The target is UDP-N-acetylglucosamine kinase from the Parcubacteria group.

Target sequence: MKTFILVMDGMSGAGKTTVTKLLLDKLPRTAHIGMDRIKKFISDFERGTIDNAIAREVTAVMARKYLDLGLSIIVDQPFKADDEVTAYNRMALDCAVPCYKFQLYADPDIALQRVIERTKANHGDLTEERAKRNISLFKPRADLGFEMIDTTDLKPEMAAKKILEKISHE

Starting nanobody, numbered sequentially along the chain: EVQLVESGGGLVQAGESLRLSCAASGSDSLFIRMGWYRQPPGKQREGVAAITLNGVISYAESVKGRFAISKANAKNTVYLQMNSLRPEDTAVYYCKVRQLLLEYWGQGTQVTVSS

Co-folded model of the target and the binder:
């Protein structure tokens, strides 16, 4: 299997975390990175434009370094801007690796219900108000090369299988 | 796609001031570094001033104390205030920004300072 970049985006409550975990269980030599982990390394992180930009920049540096060291990567984060997609497409070209891009989405009411149940079960820190906002702001980006996966009635294992089949086709 | 639009160049007399601006479009994110370079006639392009995401500023020694860089994050715009201009400041001035391991350049704006 050739080294690759996998971009994972999705609506809150669409199952991105579960699907990503299932992928990592089956994909050898693959680093799981994303801006949310980097935020925890900043002692006084403030939610907002500057610190979010710092986390995205550090994630891109980590991504390139893992590829240079011969590992595949899963970049698991929201992709808010066209220029982020451009940057990872260019990174893939420079490293001569494929770049696969997926967005998971679901019916907004189903997605919200999943977030509420998960928060209760895990004592999670994602507020219902923030989840509603994130769900309402989700934009499908097939125009940027994202393959869309509807998880409303699709089990996480089947979503992971679809992704694995795309990656292993090479 | 990131696009840079420069403005504010022109012809001035020595001792006068100009303010350059460079507006970035096509990105919802901030740049880790924004700056100005210049290419004098018959010479290589050289750095003039830069400002980082956190507001750290650097200047070339030849412009320190005369030029001031600033930015407006809400407008994704970087400025270069050029005071006490000298004929040797004559150059094409270029805006440069860096984001996510990529660099973007403006088309350049001419600054001409006459004696």
């Amino acid at each position: 299997m050739k080294t690759f970049i996998l971009v994972m985006d999705g609506m809150s409550g669409a199952g991105k975390t579960t699907v990503t975990k299932l992928l990592l269980d089956k994909l050898p030599r693959t680093a799981h990175i994303g801006m949310d982990r980097i935020k925890k390394f900043i002692s006084d992180f403030e939610r907002g434009t500057i610190d979010n930009a710092i986390a995205r920049e550090v994630t891109a540096v980590m991504a390139r370094k893992y590829l240079d060291l011969g590992l595949s990567i899963i970049v698991d984060q929201p992709f808010k801007a066209d220029d982020e997609v451009t940057a990872y497409n260019r990174m893939a070209l420079d490293c001569a690796v494929p770049c696969y891009k997926f967005q998971l989405y679901a019916d907004p009411d189903i997605a919200l219900q999943r977030v509420i149940e998960r928060t209760k079960a895990n004592h999670g820190d994602l507020t219902e108000e923030r989840a509603k906002r994130n769900i309402s702001l989700f934009k499908p980006r097939a125009d940027l090369g994202f393959e869309m996966i509807d998880t409303t009635d699709l089990k996480p294992e089947m979503a992971a299988k679809k992704i694995l089949e795309k990656i292993s086709h090479e | 796609e990131v696009q840079l639009v420069e403005s504010g160049g022109g012809l001035v007399q020595a001792g006068e001031s100009l303010r350059l601006s460079c507006a970035a479009s096509g990105s919802d994110s901030l740049f880790i570094r924004m700056g100005w370079y210049r290419q004098p006639p018959g010479k290589q392009r050289e750095g003039v001033a830069a400002i980082t995401l956190n507001g750290v500023i650097s200047y070339a020694e030849s412009v320190k104390g005369r030029f001031a860089i600033s930015k407006a994050n809400a407008k994704n715009t970087v400025y270069l205030q050029m005071n006490s201009l000298r004929p040797e400041d004559t150059a094409v001035y270029y805006c440069k920004v860096r984001q996510l391991l990529l660099e973007y350049w403006g088309q350049g704006t001419q600054v001409t300072v006459s004696s």

All structures and binding effects described here are predicted by computation, and none comes from an experiment.

The first candidate carries I32V+L53P, and its predicted affinity decreases. In the starting nanobody, I32 of CDR1 rests against target E57, while L53 of CDR2 covers target A53 and I54. The candidate has no reliable bound pose, so its contacts cannot be read. Proline may distort CDR2 or cover that hydrophobic patch poorly, but the mutations cannot be judged separately. The starting sequence remains the template.

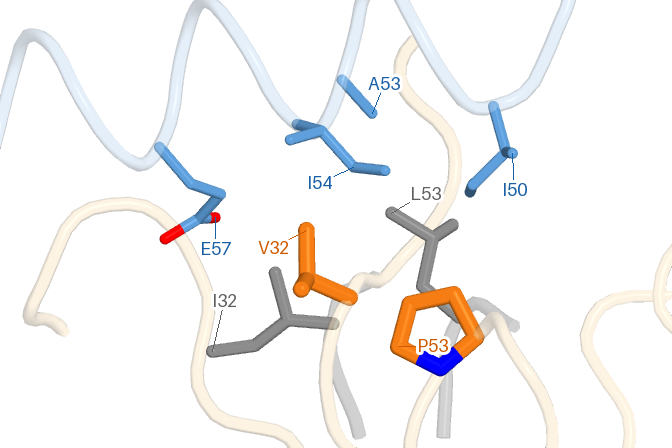
I32V+L53P near target A53, I54 and E57, with old side chains in gray, new ones in orange and target residues in blue. Each close-up shows one of several predicted models, with close polar atoms joined by dashes; the description keeps to bonds found in a majority of the models.

With I32A+N54I, the modelled interaction gets stronger. Binder A32 still meets target E57 despite its smaller size, and the isoleucine at binder position 54 only grazes target I50 and I54, as the asparagine did. Less bulk beside the glutamate could help, but these contacts do not explain the gain. Both mutations enter the template.

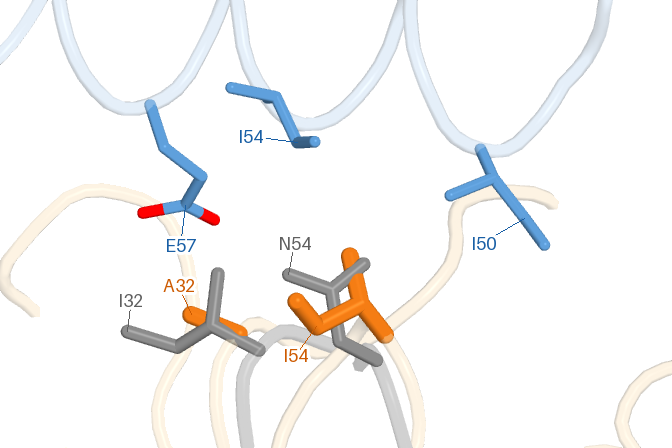
I32A+N54I with target I50, I54 and E57.

Next comes Q99R+L102Y in CDR3, and predicted affinity increases. Binder Q99 formed a hydrogen bond with target D83, which R99 replaces with a salt bridge. Y102 keeps the leucine's contacts with target A87 and R90, and its hydroxyl can reach farther, adding hydrogen bonds to D94 and the backbone of M91. A hydrogen bond from binder S29 to D83 disappears.

Both mutations make chemical sense: one pairs opposite charges, and the other adds polar bonds while preserving nonpolar contact. Their separate contributions are unknown, and they are carried forward together.

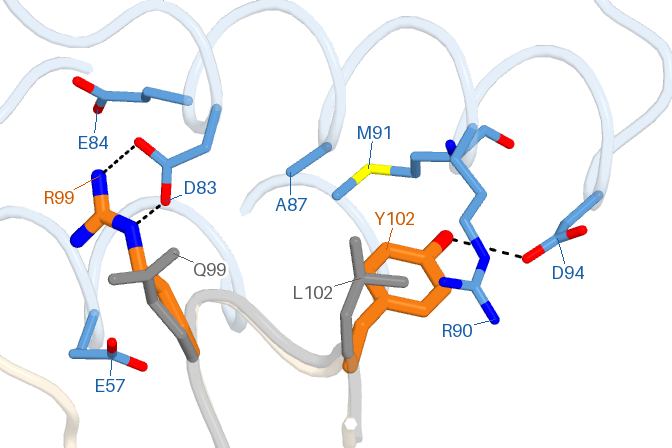
Q99R+L102Y among target D83, A87, R90, M91 and D94.

R98E makes the modelled interaction stronger. This CDR3 position has only marginal contact with target E57, before and after. Placing a negative charge near a glutamate would not ordinarily be expected to help, so the contacts leave the result unexplained. An indirect effect on the loop's shape is possible. E98 joins the template.

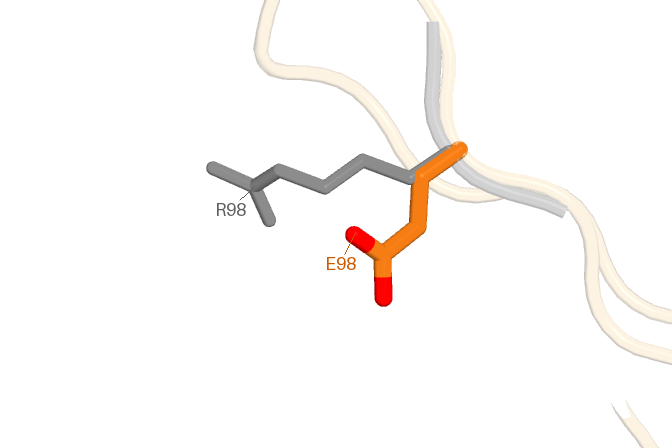
R98E, with no target residue close enough to be drawn.

For L30I+L53Y+L100F, predicted affinity decreases sharply. In CDR1, binder L30 lay against target T49 and I50, whereas I30 reaches only T49. Binder Y53 shifts from target A53 and I54 to I50 and I54. In CDR3, F100 retains the leucine's contacts with target R56, E57, A60, E84 and A87, keeps the backbone hydrogen bond to E57, and also touches D83.

Touching more of the target is no guarantee of a better fit. The rings may be too bulky, or the lost contacts may matter, but no single mutation can be blamed. The template keeps its leucines.

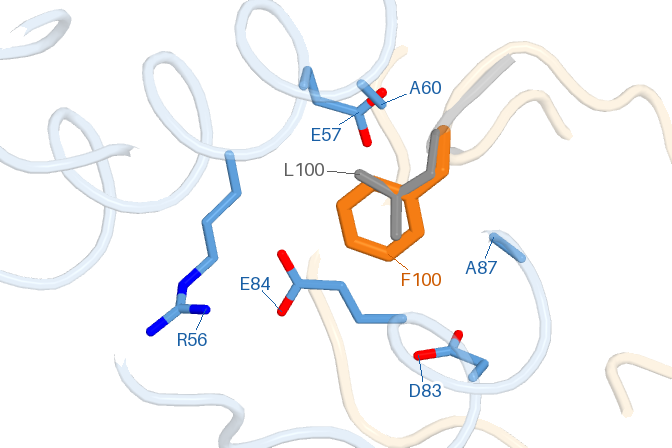
L100F surrounded by target R56, E57, A60, D83, E84 and A87.

I54T in the binder leaves predicted affinity essentially unchanged. The isoleucine skimmed target I50 and I54, and the threonine skims only I54. This position appears too peripheral for the swap between nonpolar and polar side chains to matter much. The template stays as it is.

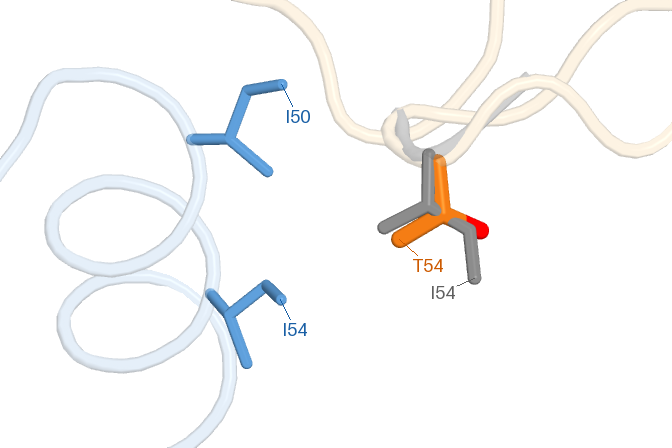
Binder mutation I54T beside target I50 and I54.

With R99S, the modelled interaction gets much weaker. Binder R99 lay against target D83 and formed a salt bridge with it, and the serine candidate cannot be placed on the target with confidence. Serine has neither the charge nor the reach of arginine, which suggests that the link to this acidic site is an important anchor. R99 stays.

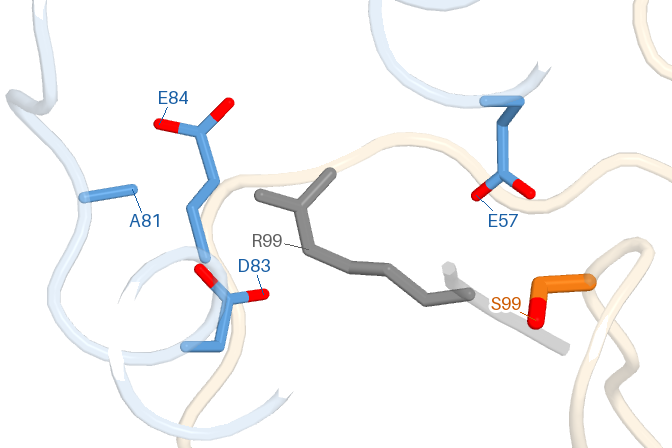
R99S near target E57, A81, D83 and E84.

S29G+L53S brings a large decrease in predicted affinity. Binder position 29 has no persistent target contact as either serine or glycine. S53, however, loses the leucine's hold on target A53 and I54, and a new salt bridge from binder R99 to target E84 does not compensate. Uncovering the hydrophobic patch is the likelier cause, although glycine could also loosen CDR1. Neither mutation is kept.

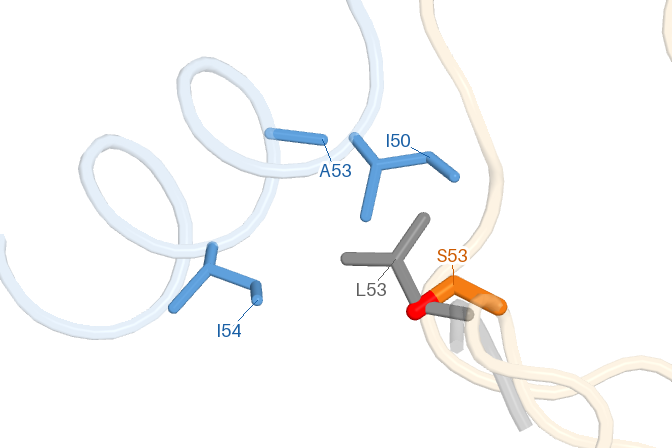
L53S facing target I50, A53 and I54.

The candidate S27T+R99N has a much weaker modelled interaction. Both original residues engage target D83, S27 of CDR1 through a hydrogen bond and R99 through its salt bridge, and no dependable pose emerges once they are replaced. Short, neutral asparagine may share the shortcomings of serine at position 99, though the effect of T27 cannot be separated out. The template is unchanged.

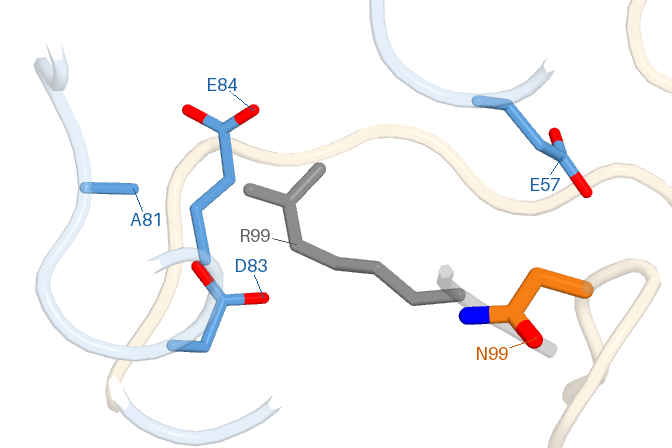
R99N with target E57, A81, D83 and E84.

Predicted affinity decreases steeply with L30I+L53N+L100V. The binder's leucines covered target T49 and I50, A53 and I54, and the broad surface around E57 and A87, respectively. The candidate's pose is too uncertain to show what remains. Isoleucine and valine branch closer to the backbone, valine is also shorter, and asparagine is polar, so any of them could spoil the fit. All are discarded.

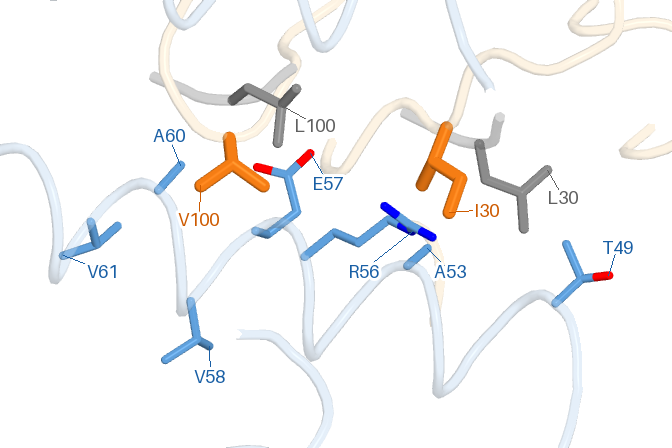
L30I+L100V laid onto the template's pose, near target T49, A53, R56, E57 and A60.

R99V weakens the modelled interaction. The salt bridge to target D83 is gone, and valine only brushes E57 and D83. Binder S29 regains its hydrogen bond to D83, which may explain why the loss is milder than with R99S. A short nonpolar side chain seems poorly suited to these acidic neighbours, and the template retains arginine.

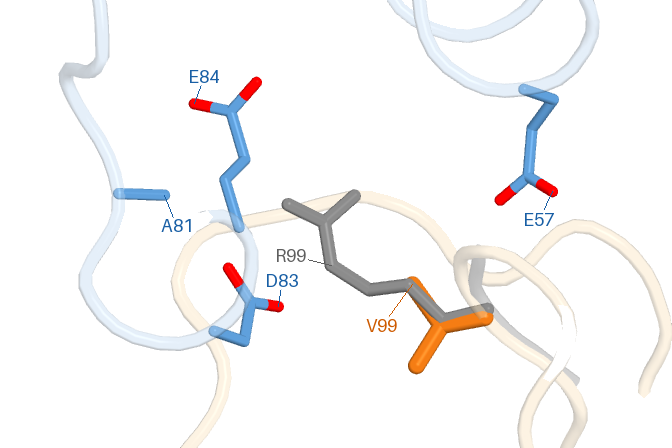
R99V near target E57, D83 and E84.

With L53F, predicted affinity decreases. Phenylalanine contacts target A53 and I54 just as leucine did, but binder L30 loses its contact with target I50. The larger ring may disturb the way CDR1 and CDR2 sit together on the helix. Because this mutation is made alone, it suggests that shape matters here as well as hydrophobicity. L53 stays.

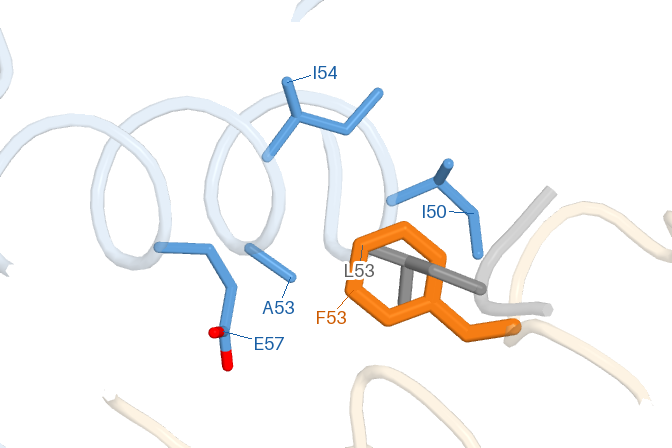
L53F against target I50, A53, I54 and E57.

The modelled interaction gets far weaker with S27H+Y104P. Binder H27 only grazes target D83, where serine made a hydrogen bond, and P104 gives up the tyrosine's faint contact with target R90. Binder Y102 also loses its contact with A87 and its hydrogen bonds to M91 and D94, while binder E1 gains a salt bridge to R90. Proline may reshape the end of CDR3 and displace Y102, but the lost bond at position 27 could contribute too. Neither mutation is adopted.

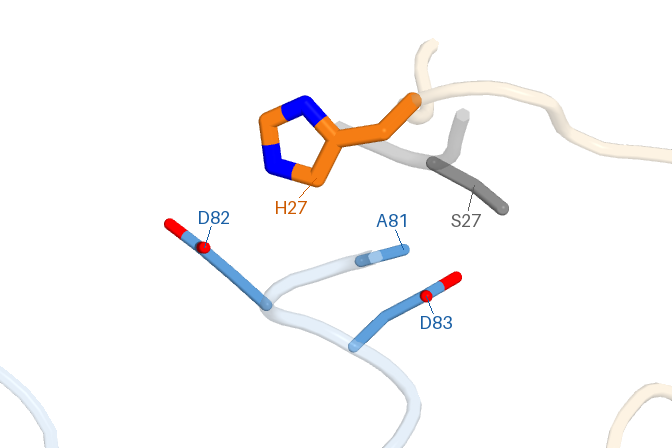
S27H beside target A81, D82 and D83.

L101D decreases predicted affinity. Binder L101 in CDR3 sat against target A60, V61 and R64. The aspartate still touches A60 and V61 and forms a salt bridge with R64. Elsewhere, binder R99 gains a salt bridge to E57, and Y102 gains a hydrogen bond to R64 but loses contact with A87.

The new polar bonds look attractive, yet a carboxylate must shed water to lie against alanine and valine. That cost, together with the lost hydrophobic contact, probably outweighs them. The template keeps L101.

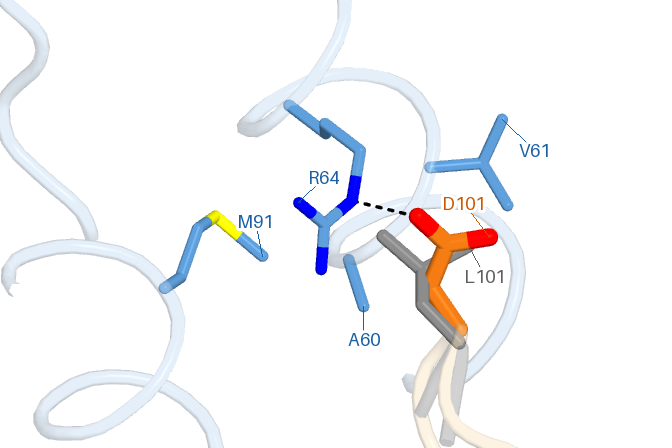
L101D with target A60, V61, R64 and M91.

With R99Y+L100N+L101I, the modelled interaction gets weaker. Binder Y99 lies against target D83 and E84 but cannot form a salt bridge. N100 keeps the backbone hydrogen bond to E57, while its other contacts shrink to A60. I101 retains A60, V61 and R64 and adds target M91, and binder L30 picks up target A53. The losses at positions 99 and 100 plausibly dominate, though the individual effects are unresolved. The template does not change.

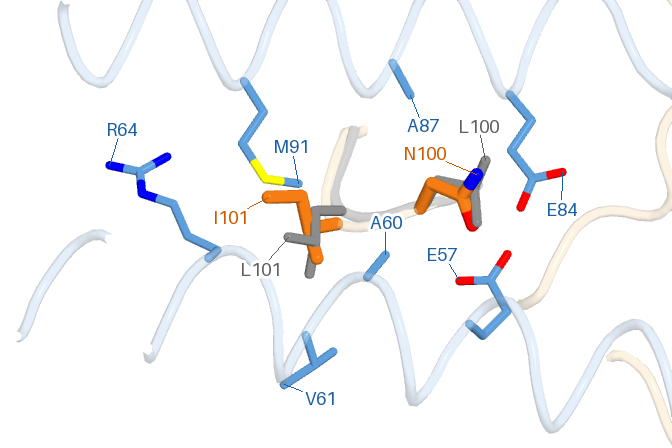
L100N+L101I among target E57, A60, V61, R64, A87 and M91.

I54T+L101I+Y104F increases predicted affinity. Binder T54 remains in light contact with target I50 and I54, and F104 just skims R90, as tyrosine did. I101 again adds target M91 to its contacts with A60, V61 and R64. Binder R99 lies less closely against D83 but forms salt bridges with both D83 and E57.

I54T made little difference alone, and the contact at position 104 is unchanged, so the added hydrophobic contact of I101 is a plausible source of the gain. Since L101I is never tested by itself, this remains an inference. All three mutations enter the template.

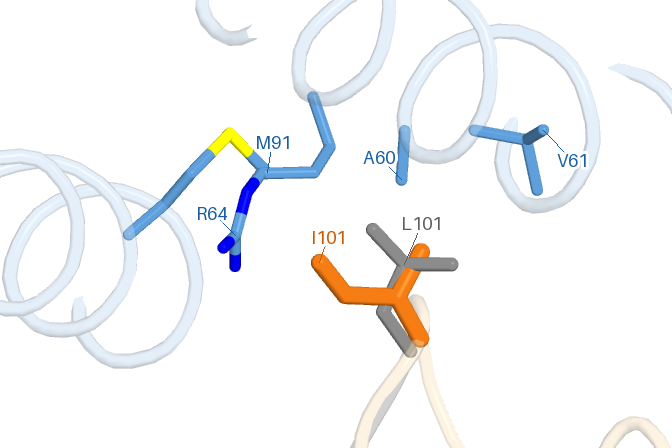
L101I against target A60, V61, R64 and M91.

This template is the best design overall, with a confidently modelled interface and a much higher predicted affinity than the starting nanobody. It differs from the start by I32A+N54T+R98E+Q99R+L101I+L102Y+Y104F.

Final sequence: EVQLVESGGGLVQAGESLRLSCAASGSDSLFARMGWYRQPPGKQREGVAAITLTGVISYAESVKGRFAISKANAKNTVYLQMNSLRPEDTAVYYCKVERLIYEFWGQGTQVTVSS

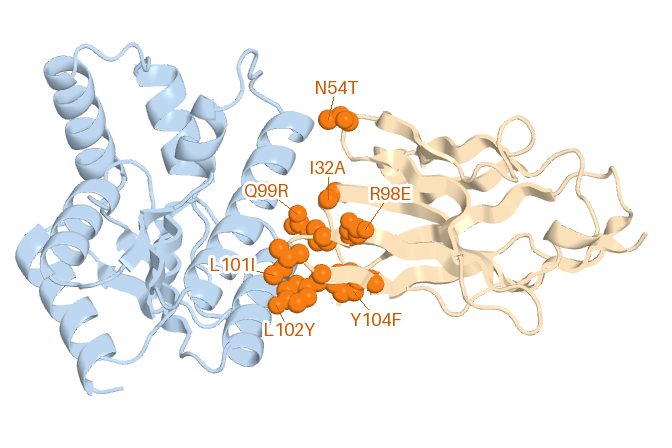
The whole final complex, with the target in pale blue, the binder in pale orange and side chains that differ from the start as orange spheres.

Against this largely helical surface, the predictions favor an interface centred on binder positions 99 to 102. Position 99 does best with long, positively charged arginine facing target D83 and E57. Position 100 suits leucine, spread across target R56, E57, A60, E84 and A87, with its backbone bonded to E57. Position 101 calls for an aliphatic side chain, such as isoleucine, against target A60, V61, R64 and M91. At 102, tyrosine combines contact with target A87 and R90 with hydrogen bonds to D94 and the M91 backbone.

Around this core, the favored designs keep binder S27 bonded to target D83, L30 on target T49 and I50, and L53 on target A53 and I54. They also carry A32 and E98, for reasons the contacts do not reveal, while binder position 54 accepts either isoleucine or threonine.

The predictions argue against removing the charge at 99, putting aspartate at 101 for the sake of a salt bridge, and enlarging L53 to phenylalanine. Polar residues at 53, replacements for S27, L30 or L100, and prolines at 53 or 104 also call for caution, although these appear only in combination with other mutations.